The target was an AsnC family transcriptional regulator, with this sequence: MENSLWEVQGDAVPNPIRVDDTDLAILSELSKDGRIPNNVLASKVGVAPSTCLGRVKALHTARVITGYHAAINEKLLGVSVNAMVSILVSPSARDRLLASAKSLQQLPEVKEVFVLGGSPDLLVRVATRSIEDLRTFVATHLGANRAFSSTQTAIIFEHLS

The starting binder was an 86-residue minibinder: GLVLRMEREATDDETILRVRLTFIEGDERVSGTQLLRYRKRPGEPGTFTAERDLAGLTPEQRRIAEEFFEVIARAFLPYAKEQLAR

A model of the two together, with the target as the first chain:
């Protein structure tokens, strides 16, 4: 049996949902401002407010909109060290790659996890309040993890966005 | 820049962790390394060794590398003991 986790969760949708150009415009505006008032959204996409509300509700019901999240300035909360971690999972643990990714996702220091179709297996962004905390993180969660045959941690000096 | 690389090897009797910390300034690269080894065979006491090569590092680079290597070594030993206790 194949021990590949190359099938990303998003690729498992059994039937494609039908969305039209209005739905796509709504999604585009919500991705910029999830708190946009419905009347302003409706105006921007060129529909009546009741139509817009119905379309947004339908997109939620169909799970096309899966949630809303704040974008947080972590530096203002005292986070001063960011690092990018590349991980190779040992061959014996590849059937649990997604489980490993989800376990990492639960750690407070871990801000993003990407499961890749090539090398490396995982790409992880880690943010800590200090270099000492980063040292502890890498030792405890990477060095002492038998599922990870190789890790590489690069401290991020500049994040351009 | 600073890059930390760790590579694990394990057999029935032995767990090894190879650690490399690379200091990058422009095109210049210099590294410190640590090799951690724990070996436990049935009927014998476990043995732990830590070997470091910090040659070529400045005093400040050496201090930084030793801080990383010490924390990593402290985390490695109980893990390696648990790994080989079975």
């Amino acid at each position: 049996m194949e021990n590949s986790l190359w099938e990303v969760q998003g690729d498992a949708v059994p039937n494609p949902i039908r969305v039209d150009d209005t739905d796509l415009a709504i999604l585009s505006e919500l991705s910029k401002d999830g708190r946009i008032p419905n009347n302003v959204l409706a105006s921007k996409v060129g529909v009546a407010p009741s139509t817009c509300l119905g379309r947004v509700k339908a997109l939620h019901t169909a799970r096309v909109i899966t949630g809303y999240h704040a974008a947080i300035n972590e530096k203002l909360l005292g986070v001063s060290v960011n690092a990018m971690v590349s991980i190779l999972v040992s061959p014996s643990a590849r059937d649990r790659l997604l489980a490993s990714a989800k376990s990492l996702q639960q750690l407070p220091e871990v801000k993003e996890v990407f499961v890749l179709g090539g090398s490396p297996d995982l790409l992880v962004r880690v943010a800590t309040r200090s270099i000492e905390d980063l040292r502890t993180f890498v030792a405890t969660h990477l060095g002492a993890n038998r599922a990870f045959s190789s890790t590489q941690t690069a401290i991020i000096f500049e994040h351009l966005s | 820049g600073l890059v930390l690389r760790m590579e694990r090897e394990a057999t029935d009797d032995e767990t090894i962790l190879r650690v490399r910390l690379t200091f990058i300034e422009g095109d210049e690269r210099v590294s410190g390394t640590q090799l951690l080894r724990y070996r436990k065979r049935p009927g014998e006491p476990g043995t732990f060794t830590a070997e470091r090569d910090l040659a070529g590092l400045t005093p400040e680079q050496r201090r930084i590398a030793e801080e990383f290597f010490e924390v990593i070594a402290r985390a490695f030993l109980p893990y390696a003991k648990e790994q080989l206790a079975r």

The site comprised a target helix running through Ile131, Arg135, Val138 and Ala139 toward Ala144, a loop containing Asn145 and Arg146, and a strand from Ser149 to Ile155. Every structure and binding effect described here was computed, not measured.

The binder's first strand lay alongside the target strand, with backbone hydrogen bonds joining its Leu2, Leu4, Met6 and Arg8 to the target's Ile155, Thr153, Thr151 and Ser149, respectively. The binder's helix met the target's helix and loop through Glu67, Phe68, Ile72, Ala75 and Tyr79. Each variant was made from the incumbent, meaning the best design so far, and compared with it.

The first variant changed Thr15 to Val on the binder's second strand, where the threonine had no steady contact with the target. Predicted affinity increased, and this variant became the incumbent. The valine had no steady target contact either. Elsewhere, binder Tyr79 gained contact with target Asn145, while binder Arg8 lost its hydrogen bonds to the backbone of target Gly143 and Asn145. These shifts did not clearly explain the gain, although valine suits strands and may have helped the binder's own fold.

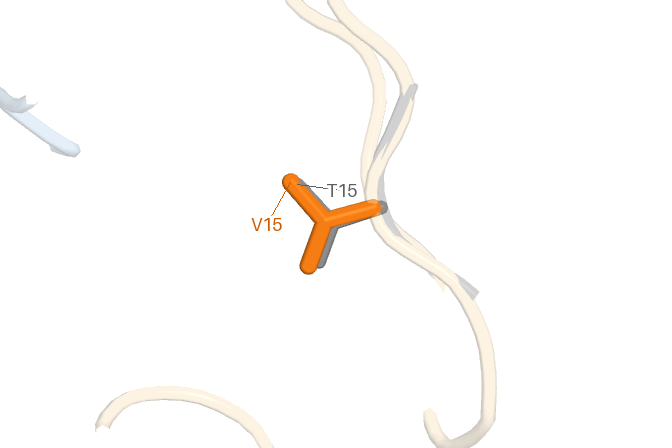
Thr15 to Val, with the old side chain in gray and the new one in orange; target residues, blue in other close-ups, are too distant to be drawn. Each close-up shows one of several predicted models, with close polar atoms joined by dashes; the discussion ignores those that don't recur across predictions.

With Val15 carried forward, the next change was Met6 to Glu on the first strand. The methionine had rested against target Val138, Leu142 and Gly143 while its backbone paired with Thr151. The variant was predicted to bind far worse and was dropped. It could not be placed reliably on the target, so its contacts were unknown. A likely cause was the cost of stripping water from a charged carboxylate to fit it against a nonpolar patch.

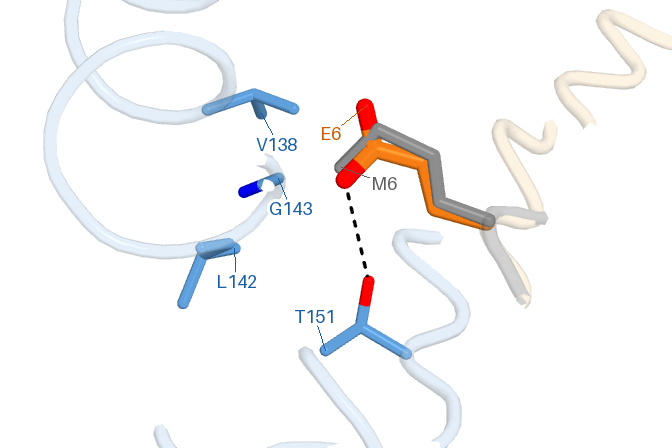
Met6 to Glu, shown with target Val138, Leu142, Gly143 and Thr151.

On the same face of that strand, binder Leu4 touched target Val138 and shared a backbone hydrogen bond with Thr153. Changing Leu4 to Asp decreased predicted affinity sharply, and the incumbent stood. No trustworthy bound arrangement emerged. Aspartate probably put a charge in nonpolar surroundings, and its poor fit to strand geometry may also have weakened the backbone pairing.

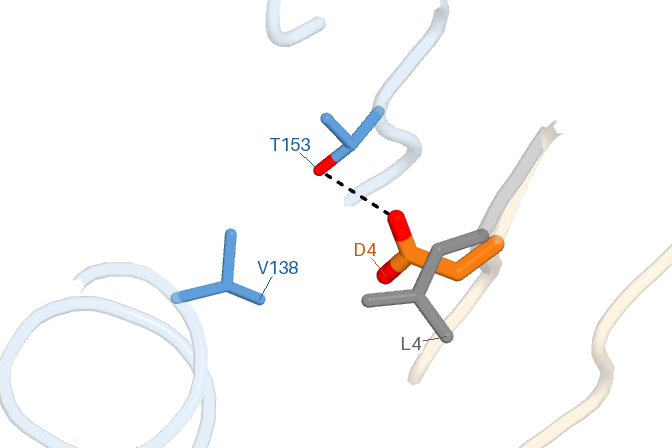
Leu4 to Asp, beside target Val138 and Thr153.

In the binder's helix, Ile72 to Met replaced a branched side chain that leaned on target Ala139. This variant was predicted to bind worse and was not kept. The methionine retained the contact with Ala139 and also reached target Val138, so the contacts alone did not explain the loss. One possibility was that its more flexible side chain cost more to hold in place than the added contact repaid.

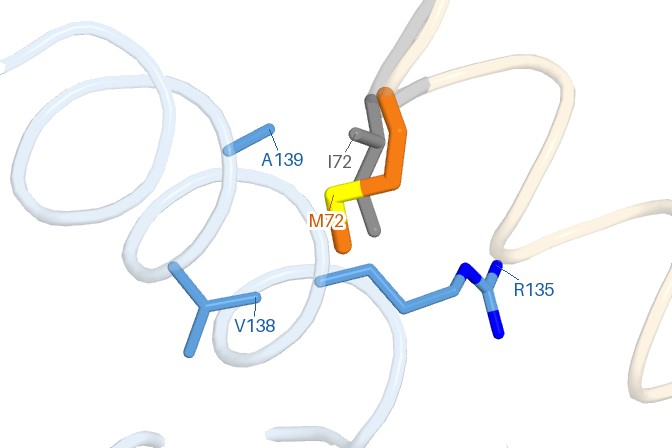
Ile72 to Met, with target Arg135, Val138 and Ala139.

Binder Glu67, also in the helix, lay against target Arg135 and formed a salt bridge with it. The change of Glu67 to Ile brought a large decrease in predicted affinity, leaving the incumbent in place. The modelled complex was too uncertain for new contacts to be assigned. Isoleucine plausibly made a poor neighbor for the charged arginine, and its branching close to the backbone may have suited the helix less well.

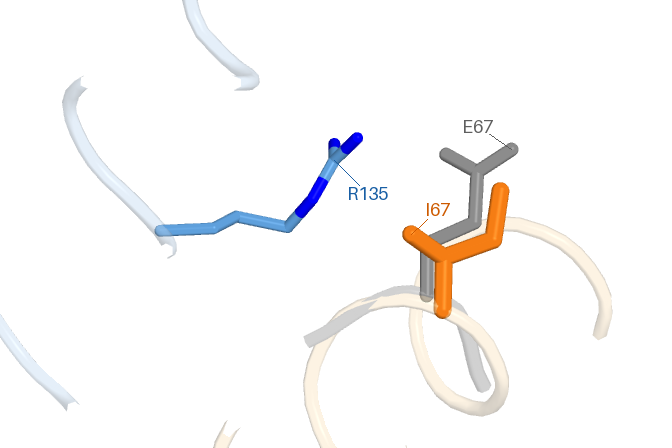
Glu67 to Ile near target Arg135, with the variant superimposed on the earlier design's pose.

Farther along the helix, Tyr79 to Ser replaced an aromatic residue that touched target Ala144, Asn145 and Arg146. The variant was predicted to bind better and became the incumbent. Serine stayed against Ala144 and formed a hydrogen bond to its backbone. Binder Arg8 also recovered its hydrogen bond to the backbone of target Gly143, and binder Val71 came into contact with target Ala139. The small polar side chain may have let the helix settle closer while satisfying an exposed backbone group.

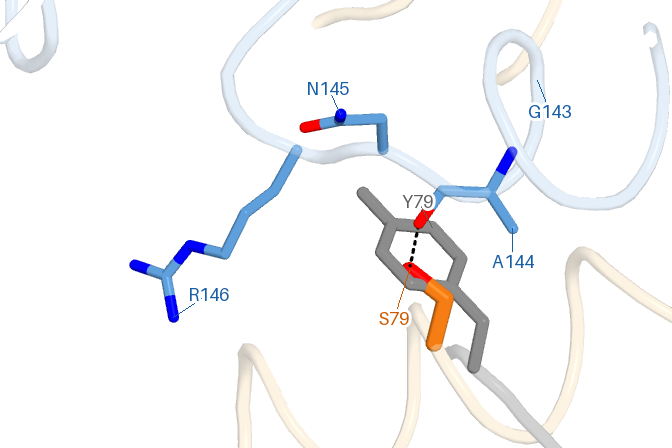
Tyr79 to Ser, with target Gly143, Ala144, Asn145 and Arg146.

From an incumbent now carrying Val15 and Ser79, the next variant changed Leu4 to Tyr, at the strand position facing target Val138 and paired with Thr153. Predicted affinity decreased, so leucine stayed. The tyrosine kept the backbone bond and touched target Leu134, Val138 and Thr153, but packing was lost between binder Glu67 and target Arg135 and between binder Phe68 and target Ile131. The ring seemed to gain its contacts by crowding the binder's helix away from the target.

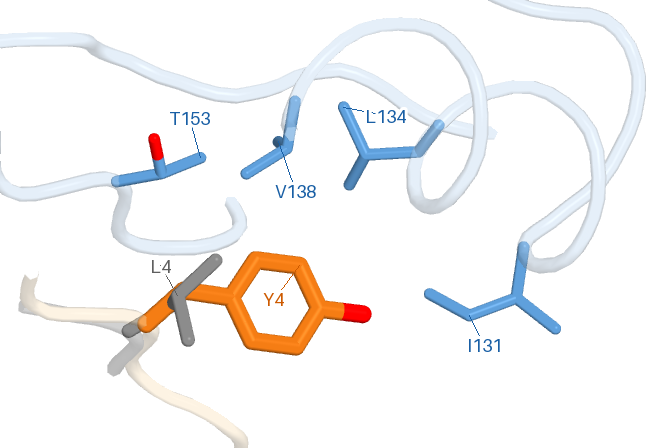
Leu4 to Tyr, among target Ile131, Leu134, Val138 and Thr153.

Leu4 to Trp put a still larger ring in place of the same leucine beside target Val138. This variant was also predicted to bind worse than the incumbent and was set aside. Tryptophan made the same contacts as tyrosine, with the same losses along the helix, and the backbone hydrogen bond between binder Leu2 and target Ile155 disappeared as well. Together, the aromatic variants suggested that space at position 4 was limited.

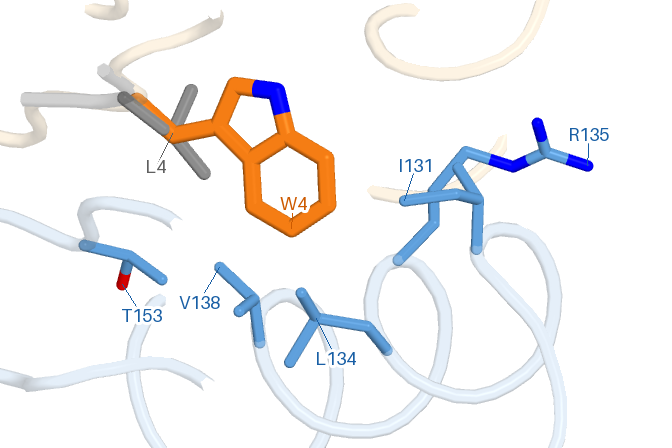
Leu4 to Trp, among target Ile131, Leu134, Arg135, Val138 and Thr153.

Ser79 to Glu exchanged the serine that touched target Ala144 and bonded to its backbone. Predicted affinity was about the same, and serine was retained. Glutamate lacked that hydrogen bond but lay against Ala144 and Arg146, forming a salt bridge with the arginine, while binder Arg8 gained packing against target Ser149. One polar interaction appeared to have compensated for another.

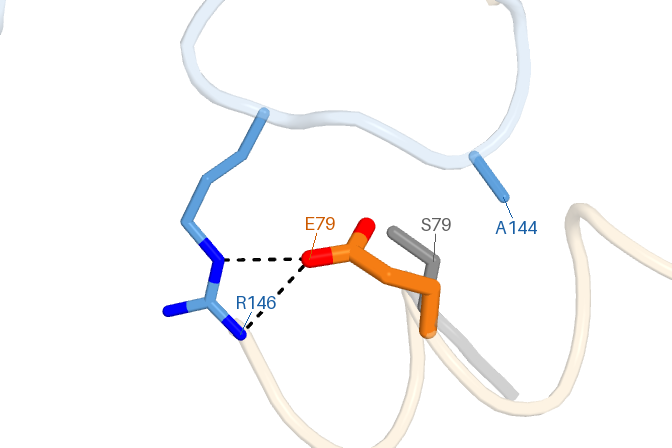
Ser79 to Glu, with target Ala144 and Arg146.

Another variant changed Ser79 to Leu, giving the position beside target Ala144 a nonpolar side chain. It was predicted to bind worse and was discarded. Leucine still touched Ala144 but could not supply the side-chain hydrogen bond. The Arg8 bond to target Gly143 and the Val71 contact with target Ala139, which had both arrived with serine, were lost too. Taken with tyrosine and glutamate, this suggested that a larger residue was tolerated here only if it found a polar partner.

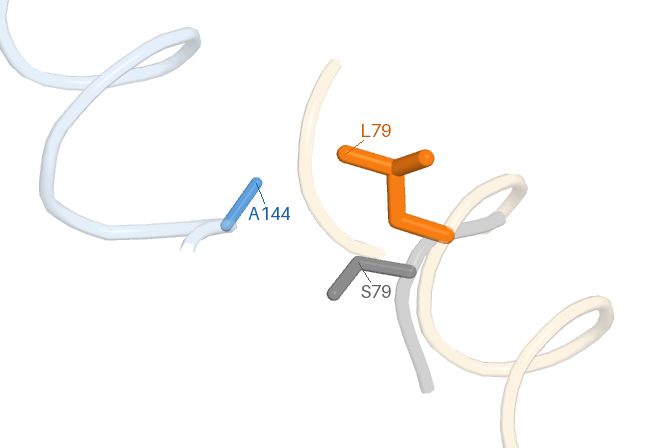
Ser79 to Leu, next to target Ala144.

Glu67 to Asp shortened the helix side chain that packed against target Arg135 and formed a salt bridge to it. The variant was predicted to bind about as well as the incumbent, which kept its place. Aspartate remained against Arg135 without making the salt bridge. The bridge itself therefore seemed dispensable, and the earlier loss with isoleucine more likely reflected that residue's shape or the removal of a polar, negative group from beside the arginine.

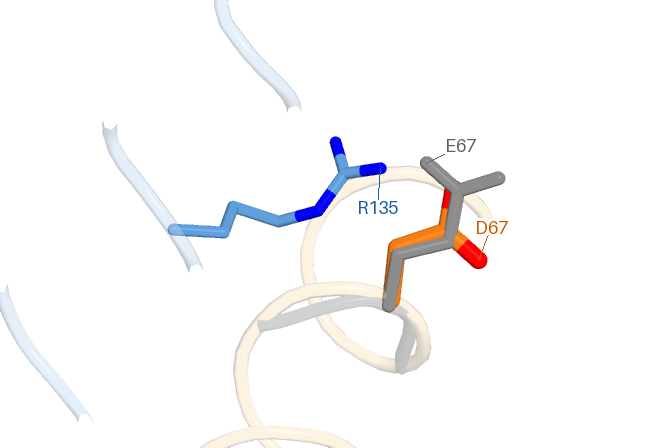
Glu67 to Asp, next to target Arg135.

Back on the first strand, Leu4 to Val shortened the side chain that reached target Val138. Predicted affinity was essentially unchanged, and the change was not carried forward. Valine preserved the backbone bond to target Thr153, although neither it nor binder Phe68 now packed against Val138. Across the variants at this position, a modestly sized nonpolar residue compatible with strand pairing seemed to matter more than that particular contact.

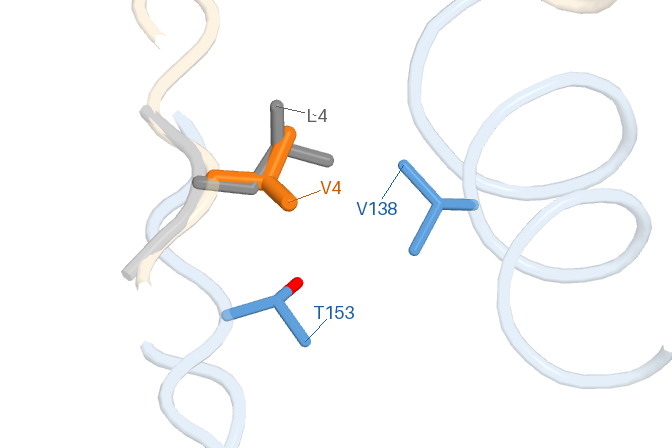
Leu4 to Val, with target Val138 and Thr153.

Met6 to Gln placed a neutral amide where methionine had touched target Val138, Leu142 and Gly143. Predicted binding stayed about level, so methionine remained. Glutamine gave up that packing but hydrogen-bonded to the backbone of Val138 and kept the pairing with Thr151, while binder Ala75 gained contact with target Thr140. Because glutamine and glutamate are nearly alike in shape, charge was the likely reason for the earlier loss with glutamate, although the two were tested in different incumbents.

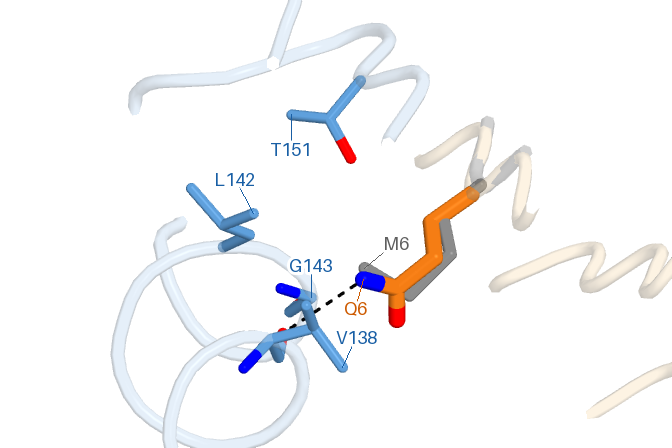
Met6 to Gln, with target Val138, Leu142, Gly143 and Thr151.

In the helix, Val71 to Pro replaced a residue resting on target Ala139. The variant was predicted to bind about equally well and did not displace the incumbent. Proline only grazed target Arg135 and Ala139. Binder Glu67 gained a backbone hydrogen bond to Arg135, and binder Phe68 lost contact with target Val138. These shifts may have offset each other, though proline usually disrupts helices and the contacts did not explain why it was tolerated.

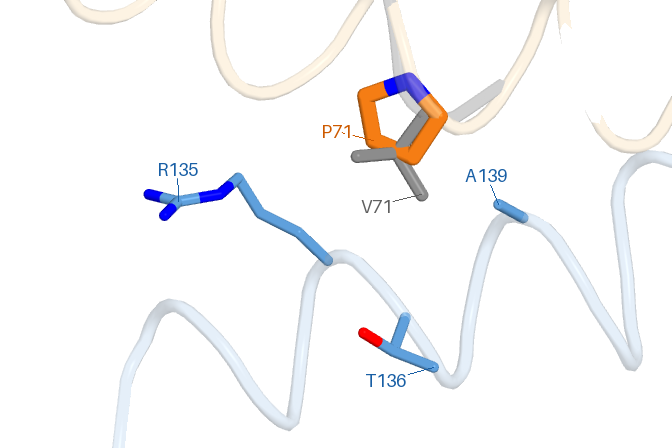
Val71 to Pro, with target Arg135, Thr136 and Ala139.

Gly56 to Asn altered a binder loop position that had no lasting contact with the target. Predicted affinity held roughly steady, and glycine was kept. The asparagine made no lasting contact either, consistent with a position that contributed little to the interface.

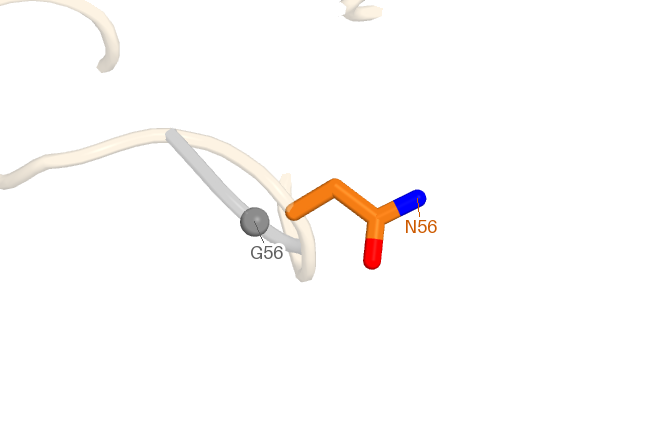
Gly56 to Asn, with no target residue near enough to be drawn.

The best design overall combined Thr15 to Val with Tyr79 to Ser. It was predicted to bind far better than the starting design, and its interface was modelled with confidence. Its sequence was: GLVLRMEREATDDEVILRVRLTFIEGDERVSGTQLLRYRKRPGEPGTFTAERDLAGLTPEQRRIAEEFFEVIARAFLPSAKEQLAR

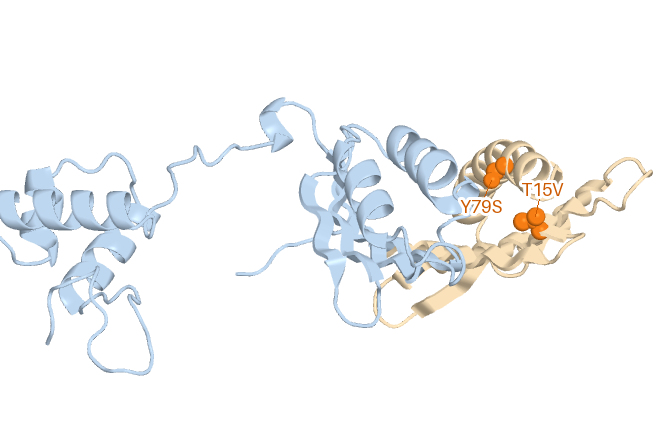
The whole final complex, with the target in pale blue, the binder in pale orange, and the changed side chains, Val15 and Ser79, as orange spheres.

The predictions favored a binder that paired its first strand with the target's Ser149 to Ile155 through positions 2, 4, 6 and 8, and laid helix positions 67, 68, 71, 72, 75 and 79 across the neighboring target helix. On the strand, position 4 suited a modest aliphatic residue, leucine or valine, and position 6 an uncharged one, methionine or glutamine. On the helix, they favored an acidic residue at 67 beside target Arg135, isoleucine over methionine at 72, and a polar partner at 79, either serine for the backbone of target Ala144 or glutamate for Arg146. Away from the interface, valine was preferred to threonine at 15. The choices to avoid, by these predictions, were negative charge at 4 or 6, large aromatic rings at 4, isoleucine at 67, and bulky hydrophobic or aromatic side chains at 79.